The target was a DUF1653 domain-containing protein from Brevundimonas.

Target sequence: MSSVEETGAVFAHDVDMTGVARFRHFGAEGPLYEILGPSGDDRVRIRVVQSGEELTYPAAAARQDPRA

Starting nanobody, numbered sequentially like the target: EVQLVESGGGLVQAGGSLRLSCAASGFTGEIFSMTWYRQAPGKEREWVAAIIEEGLKLYADSVKGRFTISRDNSKNTVYLQMNSLKPEDTAVYYCNVRELVSASPVGGYWGQGTQVTVSS

Modelled complex:
Amino acid sequence: MSSVEETGAVFAHDVDMTGVARFRHFGAEGPLYEILGPSGDDRVRIRVVQSGEELTYPAAAARQDPRA
Amino acid sequence: EVQLVESGGGLVQAGGSLRLSCAASGFTGEIFSMTWYRQAPGKEREWVAAIIEEGLKLYADSVKGRFTISRDNSKNTVYLQMNSLKPEDTAVYYCNVRELVSASPVGGYWGQGTQVTVSS
Repeated sequence: MSSVEETGAVFAHDVDMTGVARFRHFGAEGPLYEILGPSGDDRVRIRVVQSGEELTYPAAAARQDPRA
Repeated sequence: EVQLVESGGGLVQAGGSLRLSCAASGFTGEIFSMTWYRQAPGKEREWVAAIIEEGLKLYADSVKGRFTISRDNSKNTVYLQMNSLKPEDTAVYYCNVRELVSASPVGGYWGQGTQVTVSS
């Protein structure tokens, strides 16, 4: 759960979401999304930047997805 | 063994339609992303359309309203229905599939591509 200041590291299921690290692409050159926090077992809640749509997404996928 | 088989490409006149298929087999984990990319001669590969997780569908602006991505839940097959085709859609189309297994390649698996040529 991200509730700490930007000066501290923030992680959800070992996914770095500190500051700008919370923005990722869906795979290679895909649309941009923002990690919002943990959402169940080994999952994160994300928001698609272009549409505002939110979904639960595998934390393992977010760990692998390229940063913005 | 993991295999992706793309099909459905071909030559079509502008304004026409094609349906691409990507049949995925040999996966042992959960497939959470199935995506179409394309690469035209002299251009960088670009993202076209994706199905993420429970069926979130995303499209590049250049194809919205003309292309529809869908998945057959029983077959791990993704389709790209391409309507109102334009010469600018000419490219090799690639399927990319990502699964939740620790041994998976970073960035997922890629098919060999299928050629789409749209004549004016």

All structures and binding changes here were computed, not measured.

## Mutant 1

E53G/E99Q/V106T/G107E made little difference to predicted binding, so the starting design remained the baseline. The binder's Glu53, in CDR2, had formed a salt bridge with target Arg43 and rested against Leu55, Tyr57 and Pro58. Glycine gave all that up, and the three CDR3 replacements added almost no direct contact. New packing may have compensated: binder Ile52 reached target Leu55, and binder Pro105 met Ala60 and Gln64 on a target helix.

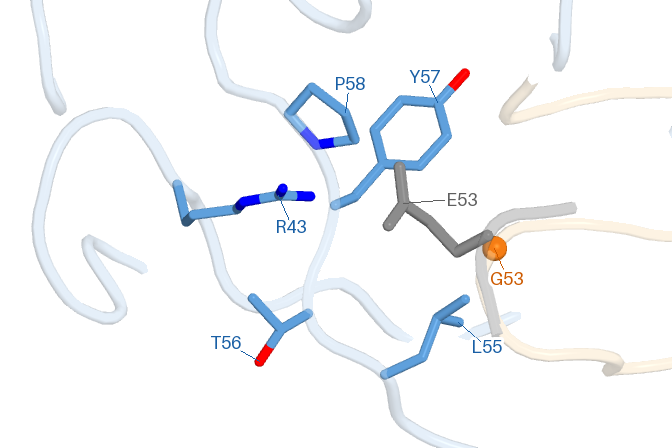
E53G beside target Arg43, Leu55, Tyr57 and Pro58, with the old side chain gray, the new one orange and the target blue. The close-ups each come from a single predicted structure, whose polar contacts are dashed; the text goes by what most predictions agree on, which may be fewer bonds.

## Mutant 2

After E53M/L56R/R98I/L100I, predicted affinity was far lower. In the baseline, the binder's CDR3 paired Arg98 with target Asp65 and laid Leu100 against Pro58, while its CDR2 Leu56 touched target Leu55. The replacements removed the charges at 53 and 98 and put one at a hydrophobic contact. No reliable complex emerged, so the cause stayed uncertain.

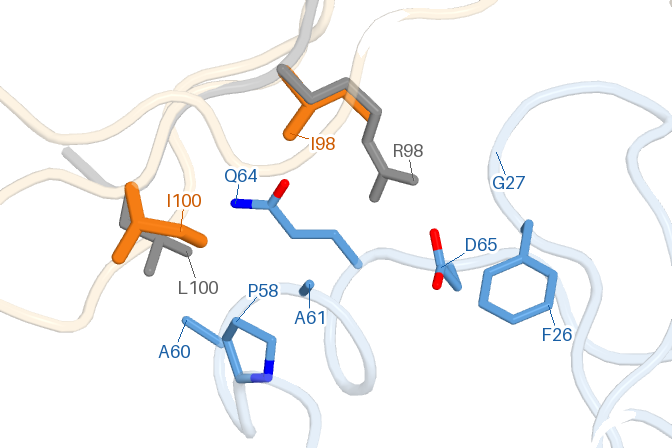
R98I and L100I, overlaid on the baseline pose, near target Pro58, Ala61 and Asp65.

## Mutant 3

F32Q/E53D/R98H/L100F diminished the modelled affinity. In the binder's CDR1, Gln32 kept phenylalanine's target neighbors, Tyr57, Pro58 and Ala61, but offered them a more polar surface. The shorter Asp53 still paired with target Arg43 but lost its packing. His98 traded the Asp65 salt bridge for a hydrogen bond, and Phe100 shifted from target Pro58 to Ala60 and Ala61.

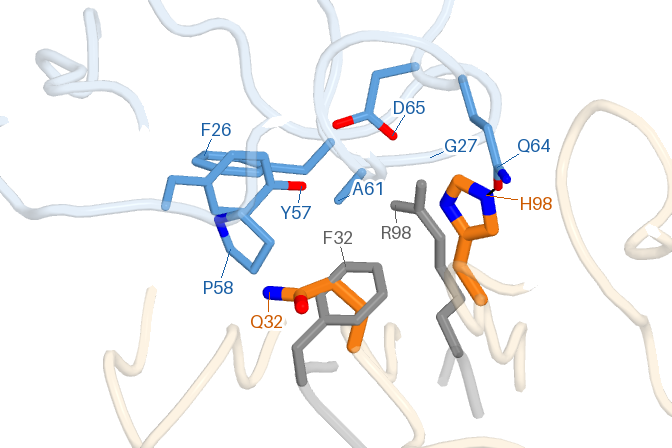
R98H and F32Q with target Tyr57, Pro58, Ala61, Gln64 and Asp65.

## Mutant 4

With R98L/L100Q applied, expected binding was reduced. The binder's Leu98 only grazed target Asp65 and had no charge to offer it, while polar Gln100 lost leucine's hold on target Pro58. Either loss could account for the result.

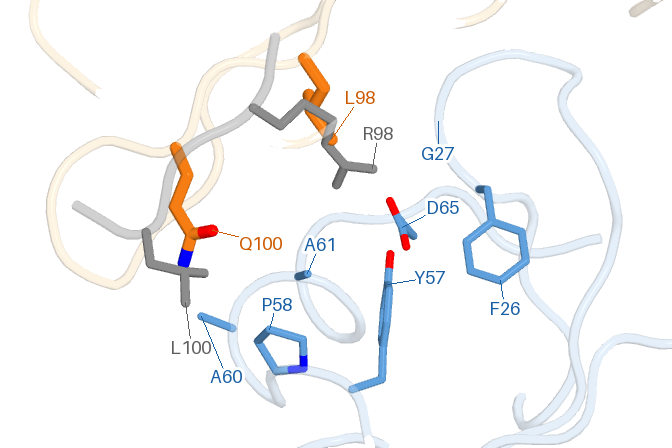
R98L and L100Q near target Pro58 and Asp65.

## Mutant 5

E30Y/E53Y/L56H/L58K was predicted to cut affinity sharply. It removed both binder glutamates that paired with target Arg43, and made two hydrophobic CDR2 positions polar. Binder Leu58 had covered target Phe26 and Pro31, a nonpolar patch likely to suit lysine poorly, though the complex was too uncertain to show this.

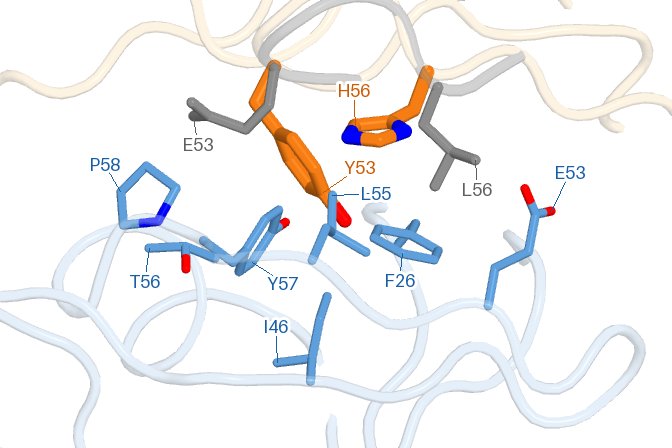
E53Y and L56H, overlaid on the baseline pose, near target Leu55, Tyr57 and Pro58.

## Mutant 6

In the presence of E53Y/L58K/R98F/L100P, modelled binding appeared greatly diminished, again without a trustworthy pose. Besides repeating two CDR2 replacements, this mutant took away target Asp65's charged partner and put a backbone-restricting proline where the binder had met target Pro58. Their effects could not be separated.

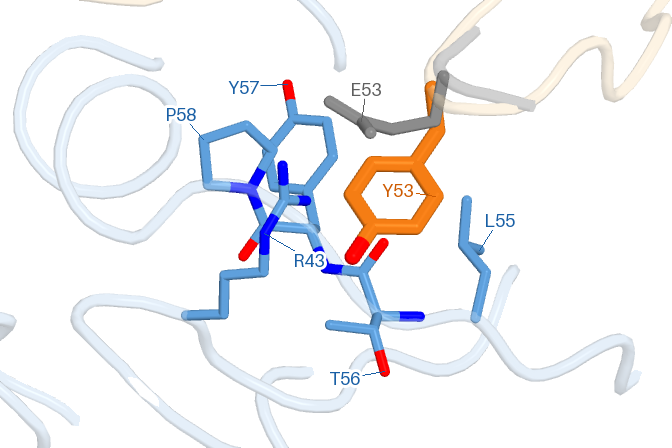
E53Y, overlaid on the baseline pose, near target Arg43, Leu55, Tyr57 and Pro58.

## Mutant 7

E53H/L58I brought a loss in predicted binding. The binder's His53 stayed against target Tyr57 and Pro58, but left Leu55 and made a hydrogen bond to Arg43 in place of the salt bridge. Ile58 kept target Phe26 and Pro31 and added Val48. The visible losses were at 53, yet glycine there had been tolerated in mutant 1, so isoleucine's different branching may also have mattered.

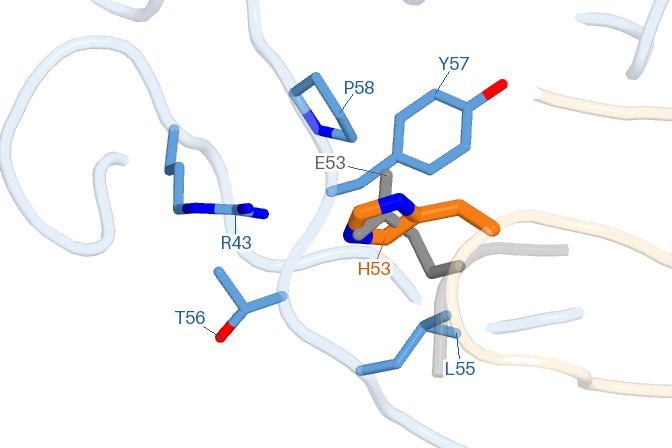
E53H beside target Arg43, Leu55, Tyr57 and Pro58.

## Mutant 8

After S33A/V106T, predicted affinity was higher, and this mutant became the baseline. Neither binder position, one in CDR1 and one in CDR3, held lasting contact with the target before or after, so direct contacts did not explain the gain. An effect on loop shape was possible: binder Pro105 now lay against target Ala60 and Gln64, and binder Leu58 reached Val48.

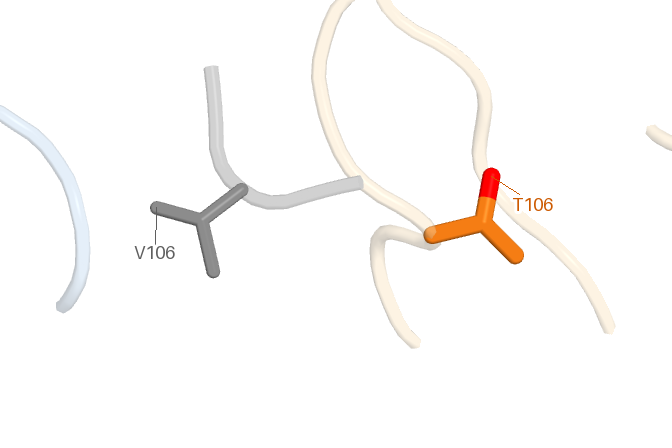
V106T, with the old binder overlaid on the new pose and no target residue close enough to draw.

## Mutant 9

E53G/S102G/A103P/P105V lowered the computed affinity from the new baseline. Glycine again erased the binder's contacts at 53, including the salt bridge to target Arg43. In CDR3, Gly102 stayed clear of the target, Pro103 brushed Ala60 as alanine had, and Val105 added Ala61 to proline's contacts. Since mutant 1 had absorbed E53G, its cost may have depended on the accompanying loop changes.

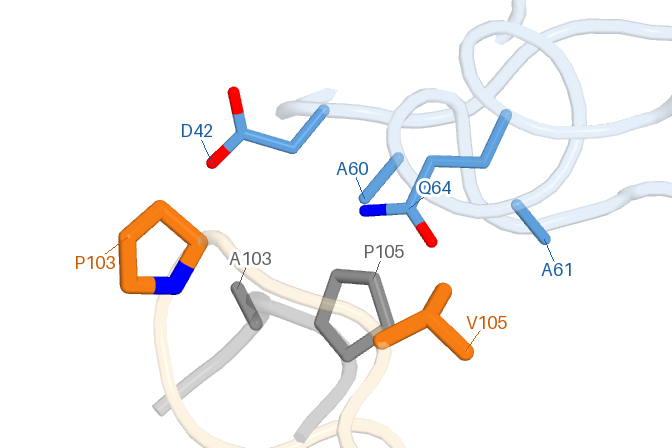
P105V and A103P near target Asp42, Ala60, Ala61 and Gln64.

## Mutant 10

With F32W/E53K/L56F/L100F, predicted binding fell steeply. The binder's larger rings did find partners: Trp32 traded target Pro58 for Tyr57, Phe56 added Val48 and Glu53, and Phe100 added Ala60. But binder Lys53 made no lasting contact, perhaps repelled by target Arg43, which also lost its salt bridge to binder Glu30.

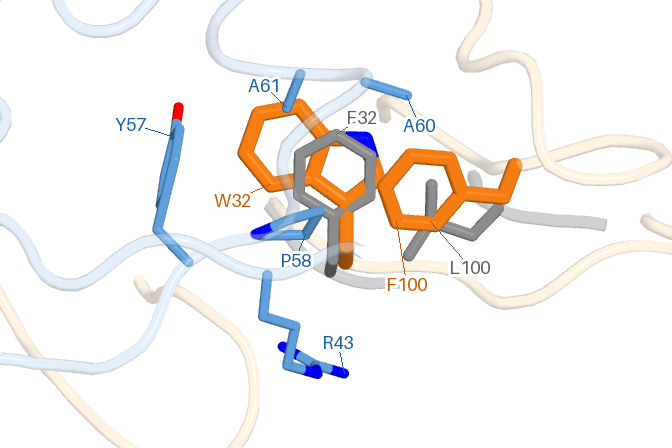
F32W and L100F with target Arg43, Tyr57, Pro58, Ala60 and Ala61.

## Mutant 11

I52V/R98V was strongly affinity-reducing in the prediction, and no dependable complex formed. The binder's Ile52, in CDR2, had sat against the rings of target Phe26 and Tyr57. Valine would offer them less surface, while at 98 it could not pair with target Asp65.

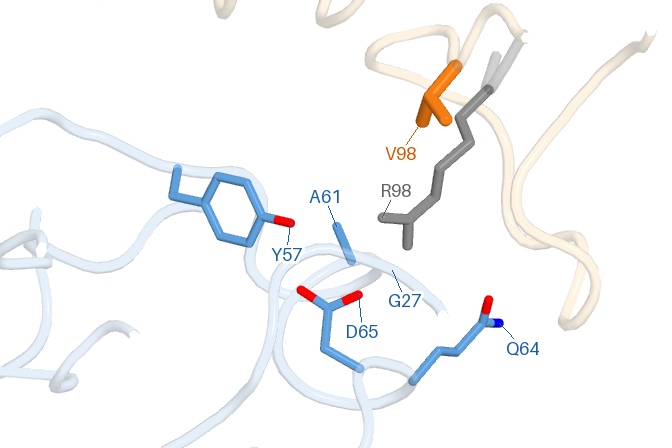
R98V near target Tyr57, Ala61, Gln64 and Asp65.

## Mutant 12

With S102G/S104G present, modelled binding appeared weaker. Neither of these binder CDR3 positions engaged the target, as serine or as glycine. Elsewhere, binder Asp61 gained a hydrogen bond to target Gln50, and binder Glu30 lost its salt bridge to Arg43. Glycines can loosen a loop, but the contacts gave no clear explanation.

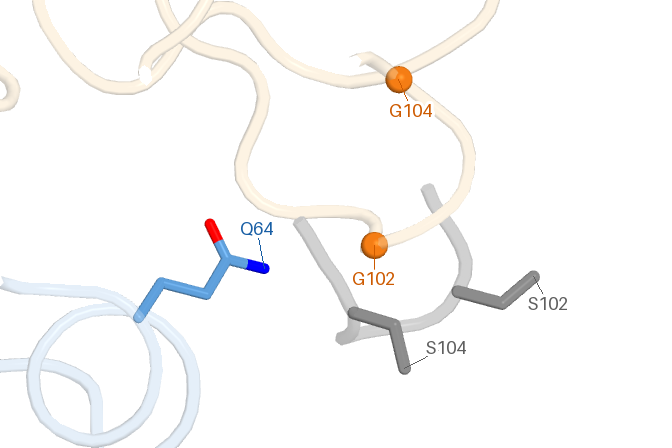
S102G and S104G near target Gln64, with the old binder overlaid on the new pose.

## Mutant 13

I52L/L58Y caused a large loss in expected binding. The binder's Leu52 kept target Phe26 but exchanged Tyr57 for Leu55. Tyr58 retained Val48 and hydrogen-bonded to the target's Glu53, while abandoning Phe26 and Pro31. The new polar contact apparently did not repay the disturbed hydrophobic fit.

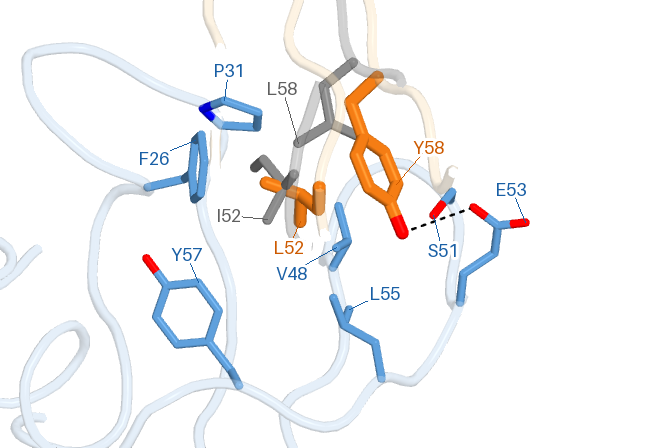
L58Y and I52L among target Phe26, Pro31, Val48, Glu53, Leu55 and Tyr57.

## Mutant 14

After F32Y/I52L/L56S/A103I, predicted affinity was much lower. The binder's Tyr32 and Leu52 kept their predecessors' partners, and Ile103 only skimmed target Gln64. Small, polar Ser56 nearly lost target Leu55, and binder Glu30 parted from Arg43. The lost packing was a plausible cause, although I52L had now featured in two large drops.

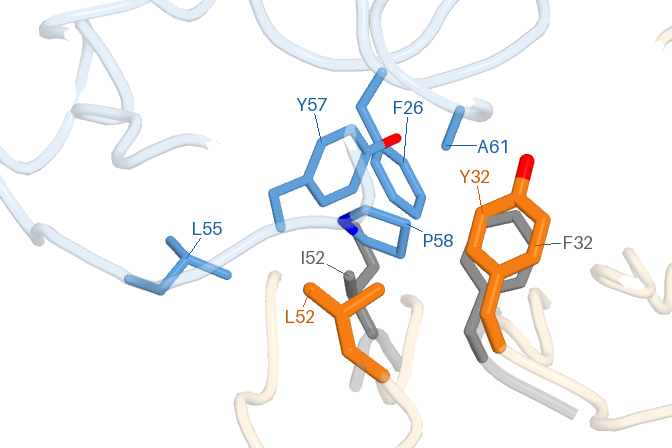
F32Y and I52L with target Phe26, Leu55, Tyr57, Pro58 and Ala61.

## Mutant 15

F32T/L58F/L100M/S104Y greatly diminished the computed affinity. Binder positions 32 and 100, both against target Pro58, were altered together, and a rigid ring replaced the binder leucine that met target Phe26, Pro31 and Val48. Position 104 had offered no contact to lose. The pose was too doubtful to assign blame.

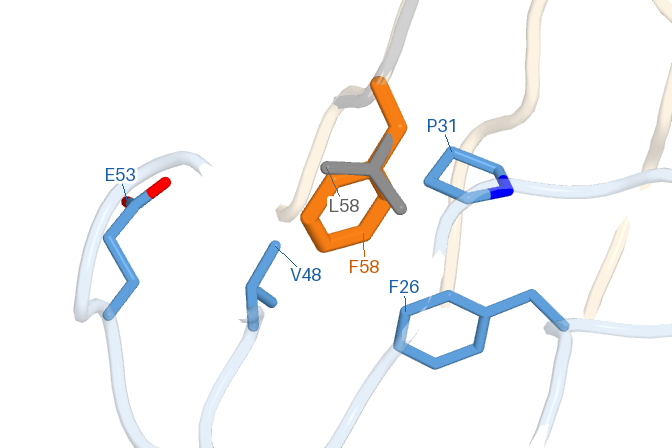
L58F, overlaid on the baseline pose, near target Phe26, Pro31, Val48 and Glu53.

## Mutant 16

With S102G/S104G/P105A/G108S applied, predicted binding was enhanced, making this the new baseline. The new CDR3 residues themselves did little: Gly102 and Ser108 stayed off the target, Gly104 grazed Ala60 and Arg63, and Ala105 gave up most of proline's helix contact.

Their neighbors did more. Binder Ala103 met target Asp42, Arg98 added a hydrogen bond to Tyr57, and Thr106 lay along Ala60, Ala61 and Gln64, hydrogen-bonding to the last. The backbone of binder Tyr59 also bonded to target Gln50, while the Glu30 salt bridge disappeared. The two glycines alone had hurt in mutant 12, so P105A, G108S or both probably let the loop settle differently.

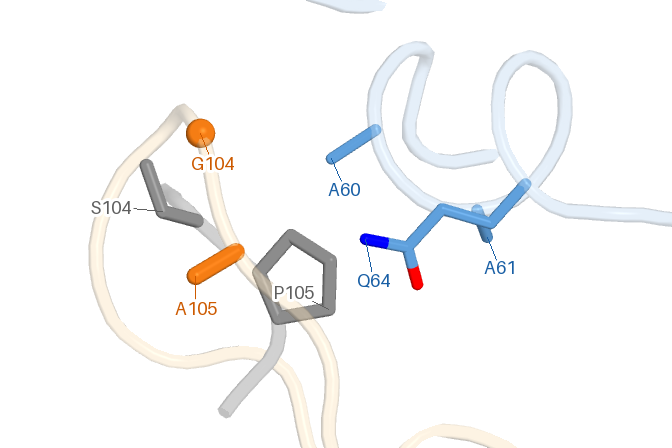
P105A and S104G beside target Ala60, Ala61 and Gln64.

## What this target wants

The best design overall was mutant 16, carrying S33A/S102G/S104G/P105A/V106T/G108S. It was predicted to bind far better than the start, with moderate confidence in its interface.

Final sequence: EVQLVESGGGLVQAGGSLRLSCAASGFTGEIFAMTWYRQAPGKEREWVAAIIEEGLKLYADSVKGRFTISRDNSKNTVYLQMNSLKPEDTAVYYCNVRELVGAGATGSYWGQGTQVTVSS

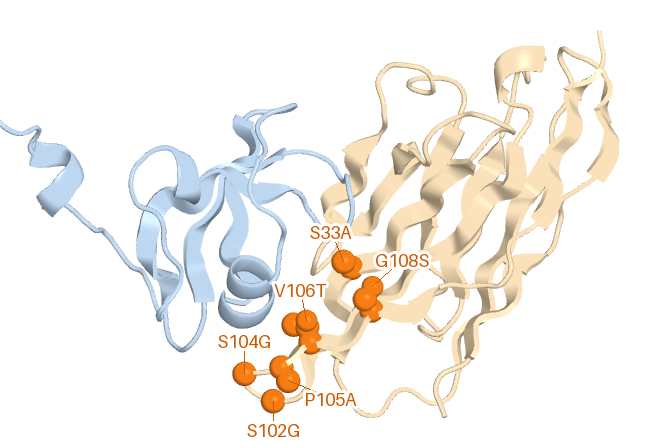
The final complex, with the target pale blue, the binder pale orange and side chains that differ from the start as orange spheres.

The predictions favored keeping the binder's hydrophobic contacts as they were: Phe32 and Leu100 against target Pro58, Ile52 against Phe26 and Tyr57, Leu56 against Leu55, and Leu58 against Phe26, Pro31 and Val48. They also favored the long, positive Arg98 opposite target Asp65. Every mutant that altered one of these fared worse, even with similar side chains, though none changed one alone. The binder's framework Tyr37 and Trp47, never replaced, held the target loop from Ala28 to Pro31.

The salt bridges to target Arg43 looked less essential, since the final design had neither. Still, no mutant replacing binder Glu53 improved, and it kept its packing against target Leu55 and Pro58.

The gains came from combinations of small residues at the binder's periphery, mostly in CDR3, which ended with Thr106 against the target helix. The predictions favored tuning that loop as a unit, while avoiding charged, polar or bulkier residues at the hydrophobic contacts and any loss of the charge at 98.